Student: The target is the transcriptional regulatory protein KdpE: MSLVLIIEDEAQLARAMQINLRAHGYQAITAGFGADGLKLAAQHPVDIVVVDLGLPDMDGVDVIRGIRGWSSVPIIVLSARHASEDKVDALDAGADDYVTKPFGLDELLARLRAASRRSPGQRETPTVETADFVVDLAARKVVRDGQEVRLTPTEWNILELLVRNAGKLVSQHQLLTQVWGQAYAKETQYLRVYLAQLRRKLEQDPSKPRHLHTEAGMGYRFDP

The starting design is an 83-residue minibinder: MLRVGPPTISEREFFRRLREILRKYKKSGDAERTFREIKELGAKIGVLVDEGFIFYFRLVVKNLNYEDFAEVVIAFFKQKLAQ

Predicted complex (target, then binder):
């Protein structure tokens, strides 16, 4: 049973989310302040974080960065912010997805299910090697220079899709729909953020990628 | 997982020294020295305390009292070492 940490200052909303998640087979704990959320994240084996950006004591983006300093736990953002810049800031801080307020419970639950989905990696092809890094599909790990590279769940899901299609173009539409779902089929800015993050972590020179290529206006391709 | 070499002290000794570092912080209030000492101690048990880790600790120290900060640091290393 997955444990969800909900960091949300509106007490009625937090309680409603907690009740509904529990009714759908989750454990759920809440914090009304970012500081309490940071504490609970360390004290409990949290499987998913849901965080509101508009917290009373700190910017929710800083909560995301803080947790990402030590954890790859899935992070879903709740945001009343619709501006493209605000969404990019949350993704750049390490969020895996966001849900725009007002939201339906079914939308949040769909995002939680996607975040909880287990990789069938135990039955998969073992490794894919490049000159610069090694991708272990079974372990869901990437090693560069003998050290594991920490990827967020979304970074991993994008990389996995590209690596499983090595040498082939994967369209923007396919990446968006398979990683985030059909509702995100036009959100191409997400891909730019995550590809830039993957290049920074995996390429020797992110400005001149050797493995993670953009095909302008079409999509992306992984070359071993 | 970031590695800094094999452990050179036991977990018991690590937490004993960690508690000493945290006690010194309570008296001094010197968070940046405390982070450096925690980083150096982490290396002896094979845990890399990098800049992302320090950013988290700065948020915690800025926003929580000493007792909560100490609990977070101890709980964090218990989680890391259990994995």
């Amino acid at each position: 049973m997955s444990l969800v940490l909900i960091i949300e200052d509106e007490a009625q909303l937090a309680r409603a989310m907690q009740i509904n998640l529990r009714a759908h087979g989750y454990q759920a704990i809440t914090a009304g302040f970012g500081a309490d959320g940071l504490k609970l994240a360390a004290q409990h084996p949290v499987d998913i974080v849901v965080v509101d950006l508009g917290l009373p004591d700190m910017d929710g983006v800083d909560v995301i960065r803080g947790i990402r300093g030590w954890s790859s736990v899935p992070i879903i953002v709740l945001s009343a912010r619709h501006a493209s810049e605000d969404k990019v800031d949350a993704l750049d801080a390490g969020a895996d997805d966001y849900v725009t307020k007002p939201f339906g419970l079914d939308e949040l639950l769909a995002r939680l299910r996607a975040a909880s989905r287990r990789s069938p990696g135990q039955r998969e092809t073992p490794t894919v090697e490049t000159a610069d890094f090694v991708v272990d599909l079974a372990a869901r790990k990437v090693v560069r220079d003998g050290q594991e590279v920490r990827l967020t769940p979304t970074e991993w899901n994008i990389l996995e899709l590209l690596v499983r299609n090595a040498g082939k173009l994967v369209s923007q539409h396919q990446l968006l729909t398979q990683v985030w779902g059909q509702a995100y089929a036009k959100e191409t800015q997400y891909l730019r953020v995550y590809l830039a993050q993957l290049r920074r972590k995996l390429e020797q020179d992110p400005s001149k990628p050797r493995h993670l290529h953009t095909e302008a206006g079409m999509g992306y391709r992984f070359d071993p | 997982m970031l590695r800094v070499g094999p452990p050179t002290i036991s977990e018991r000794e690590f937490f004993r020294r960690l508690r000493e570092i945290l006690r010194k912080y309570k008296k001094s209030g010197d968070a940046e020295r405390t982070f450096r000492e925690i980083k150096e101690l982490g290396a002896k048990i094979g845990v890399l305390v990098d800049e992302g880790f320090i950013f988290y600790f700065r948020l915690v120290v800025k926003n929580l009292n000493y007792e909560d900060f100490a609990e977070v640091v101890i709980a964090f290393f218990k989680q890391k070492l259990a994995q």

How does it sit?

Tutor: Every structure and binding effect here is computed, a judgment drawn from how a structure prediction model rates the interface rather than a measurement. The binder mainly uses helices 3 and 4. On helix 3, F55, Y56 and L59 cover the target's L38, D62, R65, G66 and W70. On helix 4, D68 forms a salt bridge with target K39, F76 rests against target W70, and Q79 and K80 hydrogen-bond to the target's backbone. This is our first template, meaning the best design so far, on which each new design is built and judged.

Student: What does M to S at position 1 do?

Tutor: Computed binding is essentially unchanged. In this terminal loop, methionine has no lasting partner and serine only grazes target E148. The template keeps M1.

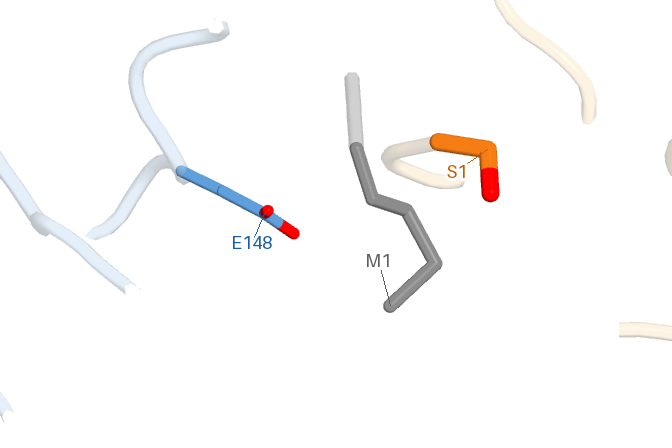
M to S at position 1 near target E148, with the old side chain gray, the new one orange and target residues blue. Each close-up shows one of several predicted models, with close polar atoms joined by dashes; the text goes by what most predictions agree on, which may be fewer bonds.

Student: What about F to V at position 53 with N to Y at position 63?

Tutor: That is a large predicted gain, and both helix 3 replacements enter the template. V53 keeps the backbone hydrogen bond to target G69 and adds packing against target W70. Y63 lies against target M58, as asparagine does, but its ring may cover that nonpolar side chain better. Their contributions cannot be separated.

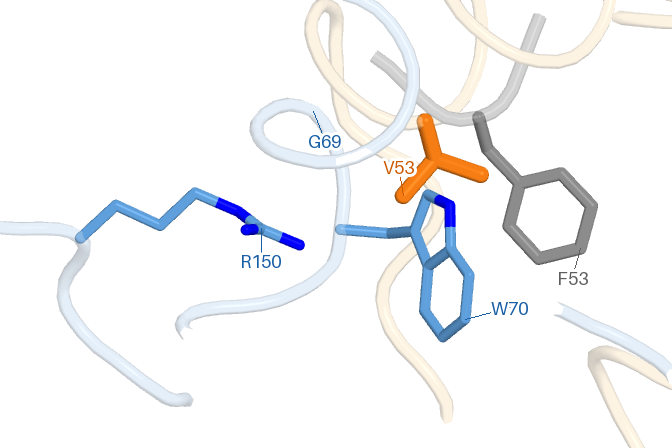
F to V at position 53, with target G69, W70 and R150.

Student: And V to E at position 53?

Tutor: The calculation rates it about equally, so V53 stays. Glutamate retains the contacts with target G69 and W70, although binder D50 loses a salt bridge to target R150. A bond between backbones plausibly tolerates quite different side chains.

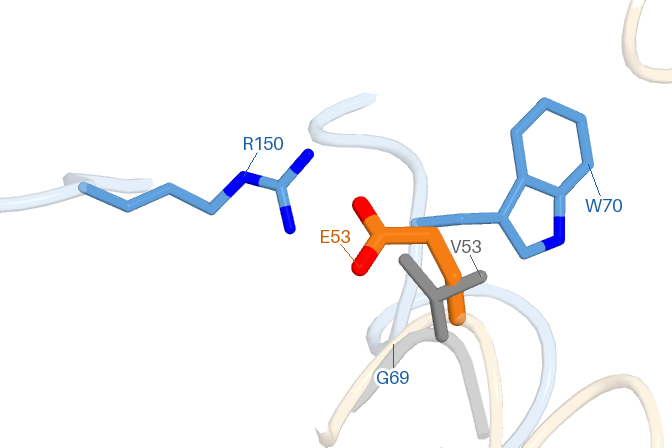
V to E at position 53, with target G69, W70 and R150.

Student: How about M to S at position 1 with V to T at position 72?

Tutor: This design is expected to enhance affinity and becomes the template. The backbone of S1 hydrogen-bonds to target E148. On helix 4, valine's packing against target K39 gives way to threonine's light contact with target L38, K39 and A42. Binder L64 now reaches that lysine, while binder E71 loses its salt bridge to it. A possible repulsion between binder K80 and target R150 also disappears. Serine alone makes little difference in the starting design, so threonine may matter more, though the background differs.

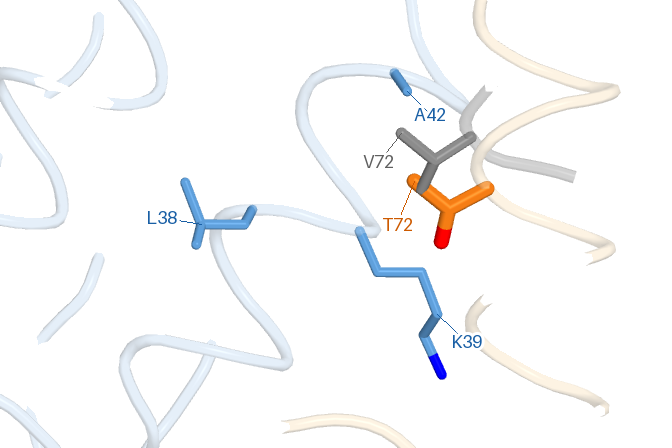
V to T at position 72, with target L38, K39 and A42.

Student: What happens with L to F at position 59 and Q to V at position 79?

Tutor: Computed binding goes down sharply. On helix 3, F59 keeps target D62 but trades target L38 for G66. The template's Q79 hydrogen-bonds to the backbone of target A41, A42 and H44; valine's side chain cannot, and lies against target Q43 instead. The binder also shifts, and either replacement could be responsible.

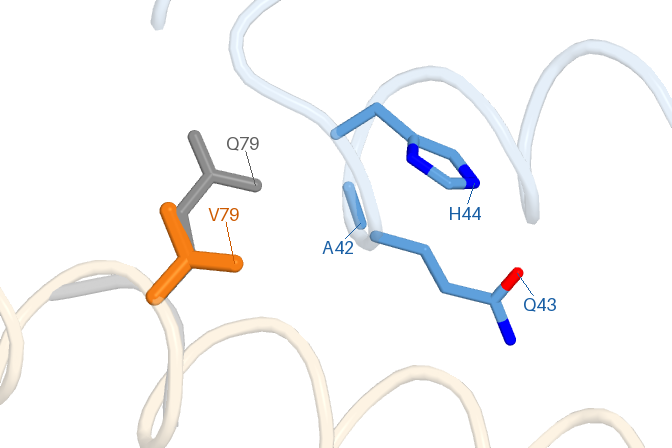
Q to V at position 79, with target A42, Q43 and H44 and the old binder overlaid on the new pose.

Student: And L to E at position 64?

Tutor: It is strongly disfavored by the calculation. Leucine, in the loop between helices 3 and 4, nestles against target A35 and K39, whereas glutamate hardly reaches either. This spot seems to reward nonpolar packing despite the lysine's positive charge.

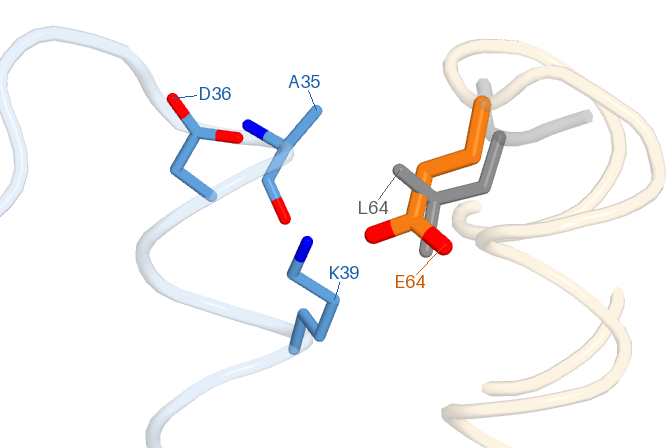
L to E at position 64, with target A35, D36 and K39.

Student: What about E to Y at position 71 with Q to Y at position 79?

Tutor: The pair gives a large predicted loss. On helix 4, Y71 meets target Q43 more fully than glutamate does. Y79 keeps contact with target W70 but loses glutamine's hydrogen bonds, for which aromatic packing may be a poor substitute.

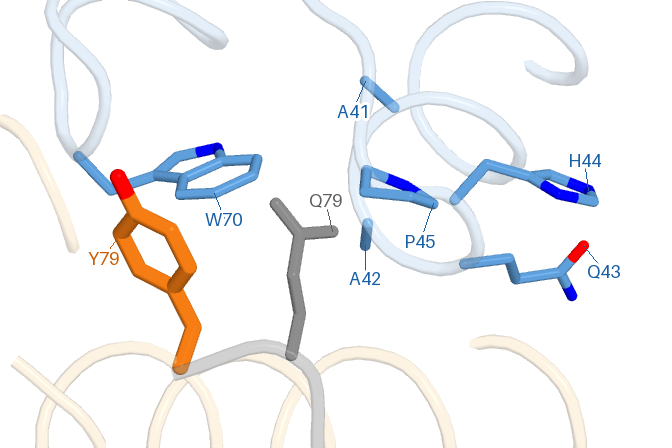
Q to Y at position 79, with target A41 through P45 and W70.

Student: Suppose L to F at position 59 comes with Q to M at position 79?

Tutor: That is expected to reduce affinity greatly. The prediction cannot place this binder reliably, so there are no trustworthy new contacts to explain the result.

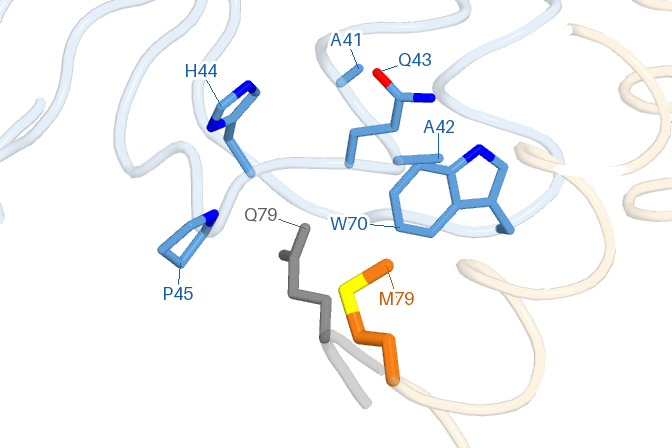
Q to M at position 79, with target A41 through P45 and W70.

Student: And E to G at position 71 with Q to F at position 79?

Tutor: Computed binding falls steeply. Glycine gives up a faint contact with target Q43 and may loosen helix 4. F79 leans on target P45 and W70 but lacks glutamine's hydrogen bonds. The pattern suggests that the amide matters, although none of these designs replaces it alone.

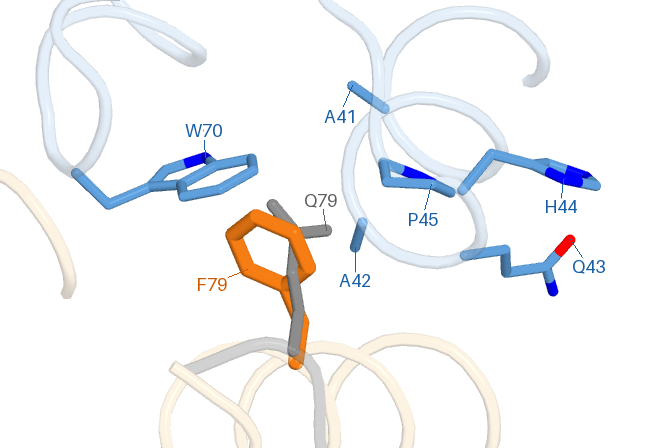
Q to F at position 79, with target A41 through P45 and W70.

Student: What do L to N at position 2 and T to W at position 72 do?

Tutor: The calculation heavily disfavors them. Neither residue at loop position 2 holds a target contact here. W72 presses against target A42 and W70, the binder moves, and its A75 and F76 lose their packing. Tryptophan is probably too bulky for threonine's place.

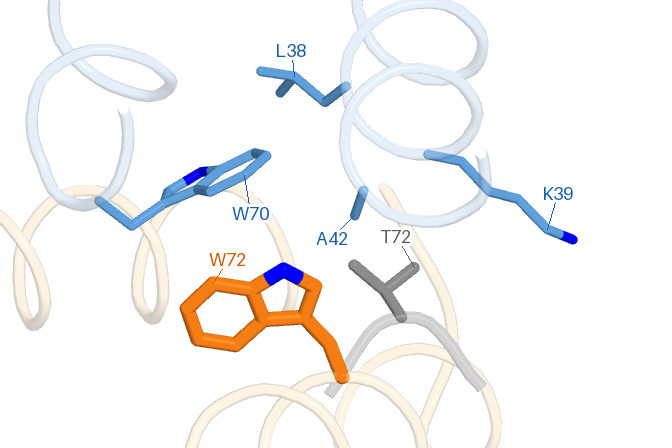
T to W at position 72, with target L38, K39, A42 and W70.

Student: How about S to E at position 1 with L to W at position 64?

Tutor: The predicted loss is large. E1 loses serine's bond to target E148. W64 hydrogen-bonds to the backbone of target A35 and contacts target L38 and K39, but the binder repositions, breaking the bonds from its V53 and Y56 to target G69 and L38. The large ring may win local contacts at the expense of the overall fit.

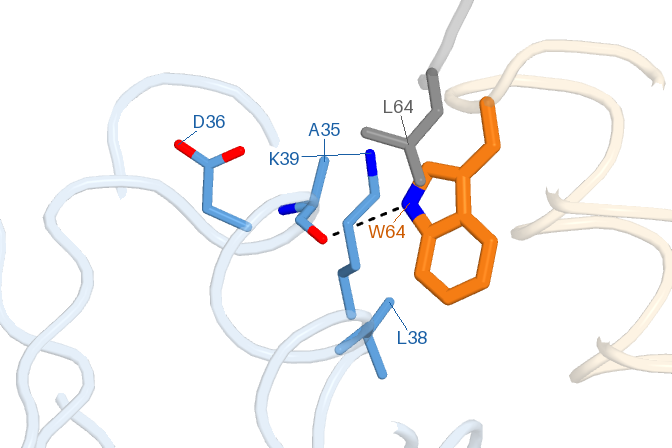
L to W at position 64, with target A35, D36, L38 and K39.

Student: And A to R at position 75?

Tutor: Affinity is expected to drop markedly. Alanine on helix 4 fits against target A42 and Q43, while arginine retains only the latter. The binder is displaced, and its Y56 and Q79 lose hydrogen bonds to target L38 and A41. A small side chain apparently lets the helices approach closely.

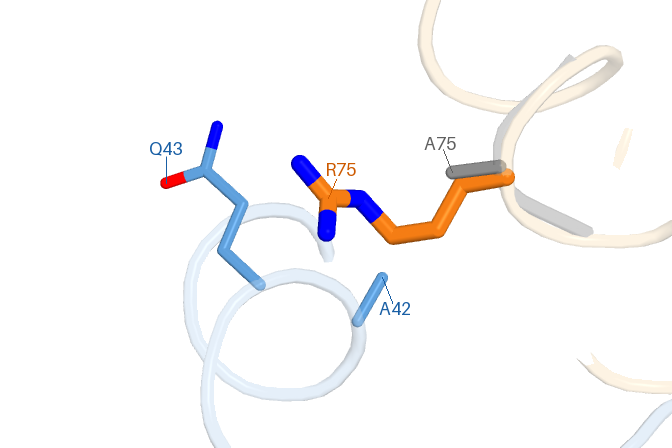
A to R at position 75, with target A42 and Q43 and the old binder overlaid on the new pose.

Student: What does Y to F at position 56 do?

Tutor: Computed binding holds about level, and Y56 stays. Phenylalanine loses the hydrogen bond to the backbone of target L38 but still sits among target L38, G66 and W70. The ring seems to matter more than the hydroxyl.

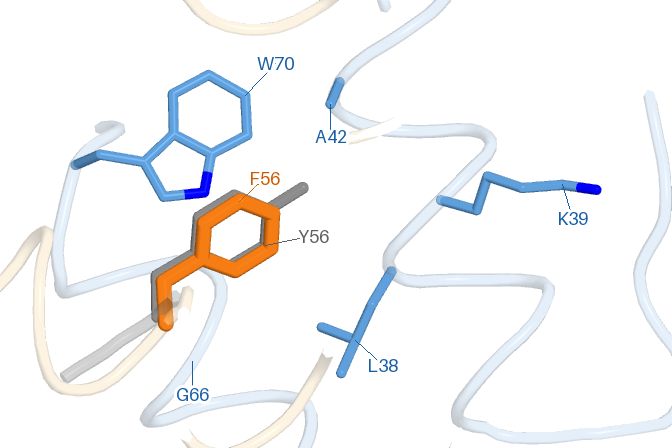
Y to F at position 56, with target L38, K39, A42, G66 and W70.

Student: And K to I at position 80?

Tutor: It is favored by the calculation and joins the template. Isoleucine on helix 4 gives up lysine's hydrogen bond to the backbone of target W70 but still packs against that residue. A branched nonpolar side chain may suit the tryptophan better than a flexible, charged one.

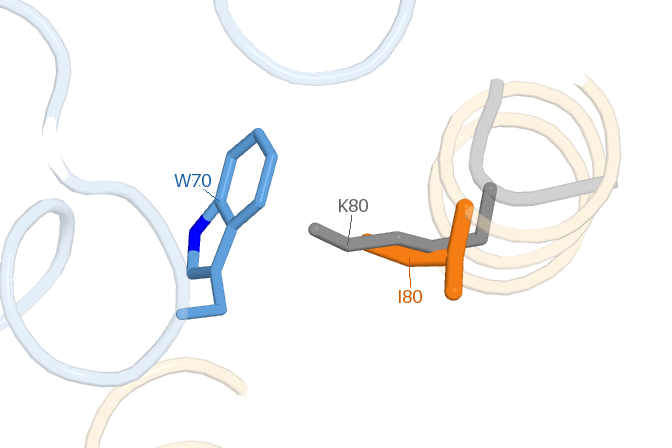
K to I at position 80, with target W70.

Student: What about L to N at position 59?

Tutor: Computed binding goes far down. Leucine spans target L38 and D62, whereas asparagine leaves both for target M58. Binder V60 picks up target L38, but that apparently cannot make up for leucine's nonpolar packing.

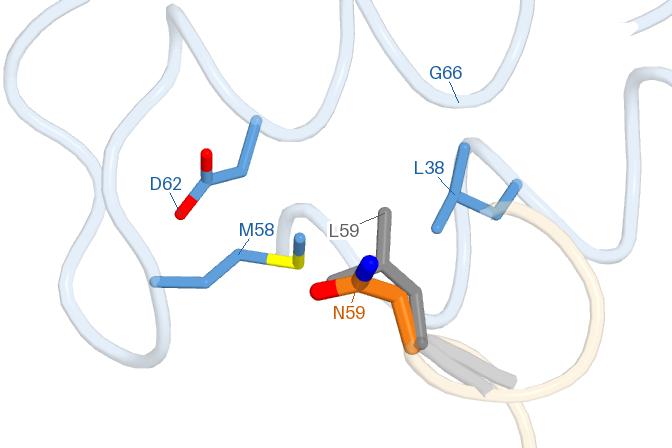
L to N at position 59, with target L38, M58, D62 and G66.

Student: Which design ranks highest overall?

Tutor: The one carrying S1, V53, Y63, T72 and I80, a large predicted gain over the start, with a confidently modelled interface: SLRVGPPTISEREFFRRLREILRKYKKSGDAERTFREIKELGAKIGVLVDEGVIFYFRLVVKYLNYEDFAETVIAFFKQILAQ

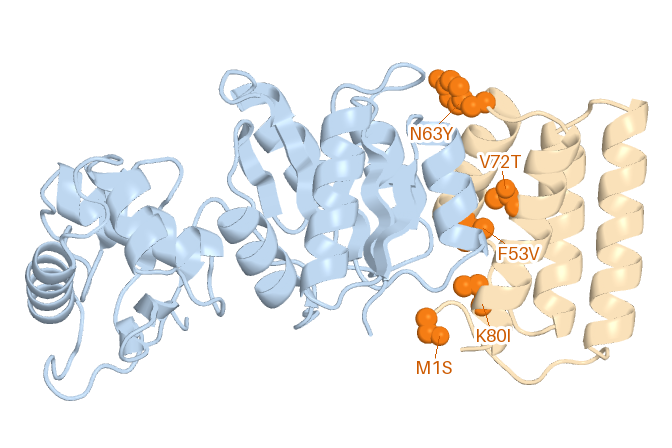
The final complex, with the target pale blue, the binder pale orange and side chains that differ from the start as orange spheres.

Student: So what does this target want from a binder?

Tutor: The predictions favor nonpolar cover over target L38, M58 and W70. On the binder, that means an aromatic ring at 56, leucine at 59 and isoleucine at 80, with V53 and Y63 favored as a pair. Binder F55, F76 and the salt-bridging D68 also carry contacts, though no replacement tests them.

Along the target helix bearing A35, K39 and A42, the predictions favor leucine at binder position 64, compact side chains at 72 and 75, and probably glutamine at 79 to hydrogen-bond with the backbone at that helix's end. They argue against polar replacements at 59 and 64 and bulk at 75. Designs with paired replacements also warn against large rings at 59, 64 and 72, and against giving up the amide at 79.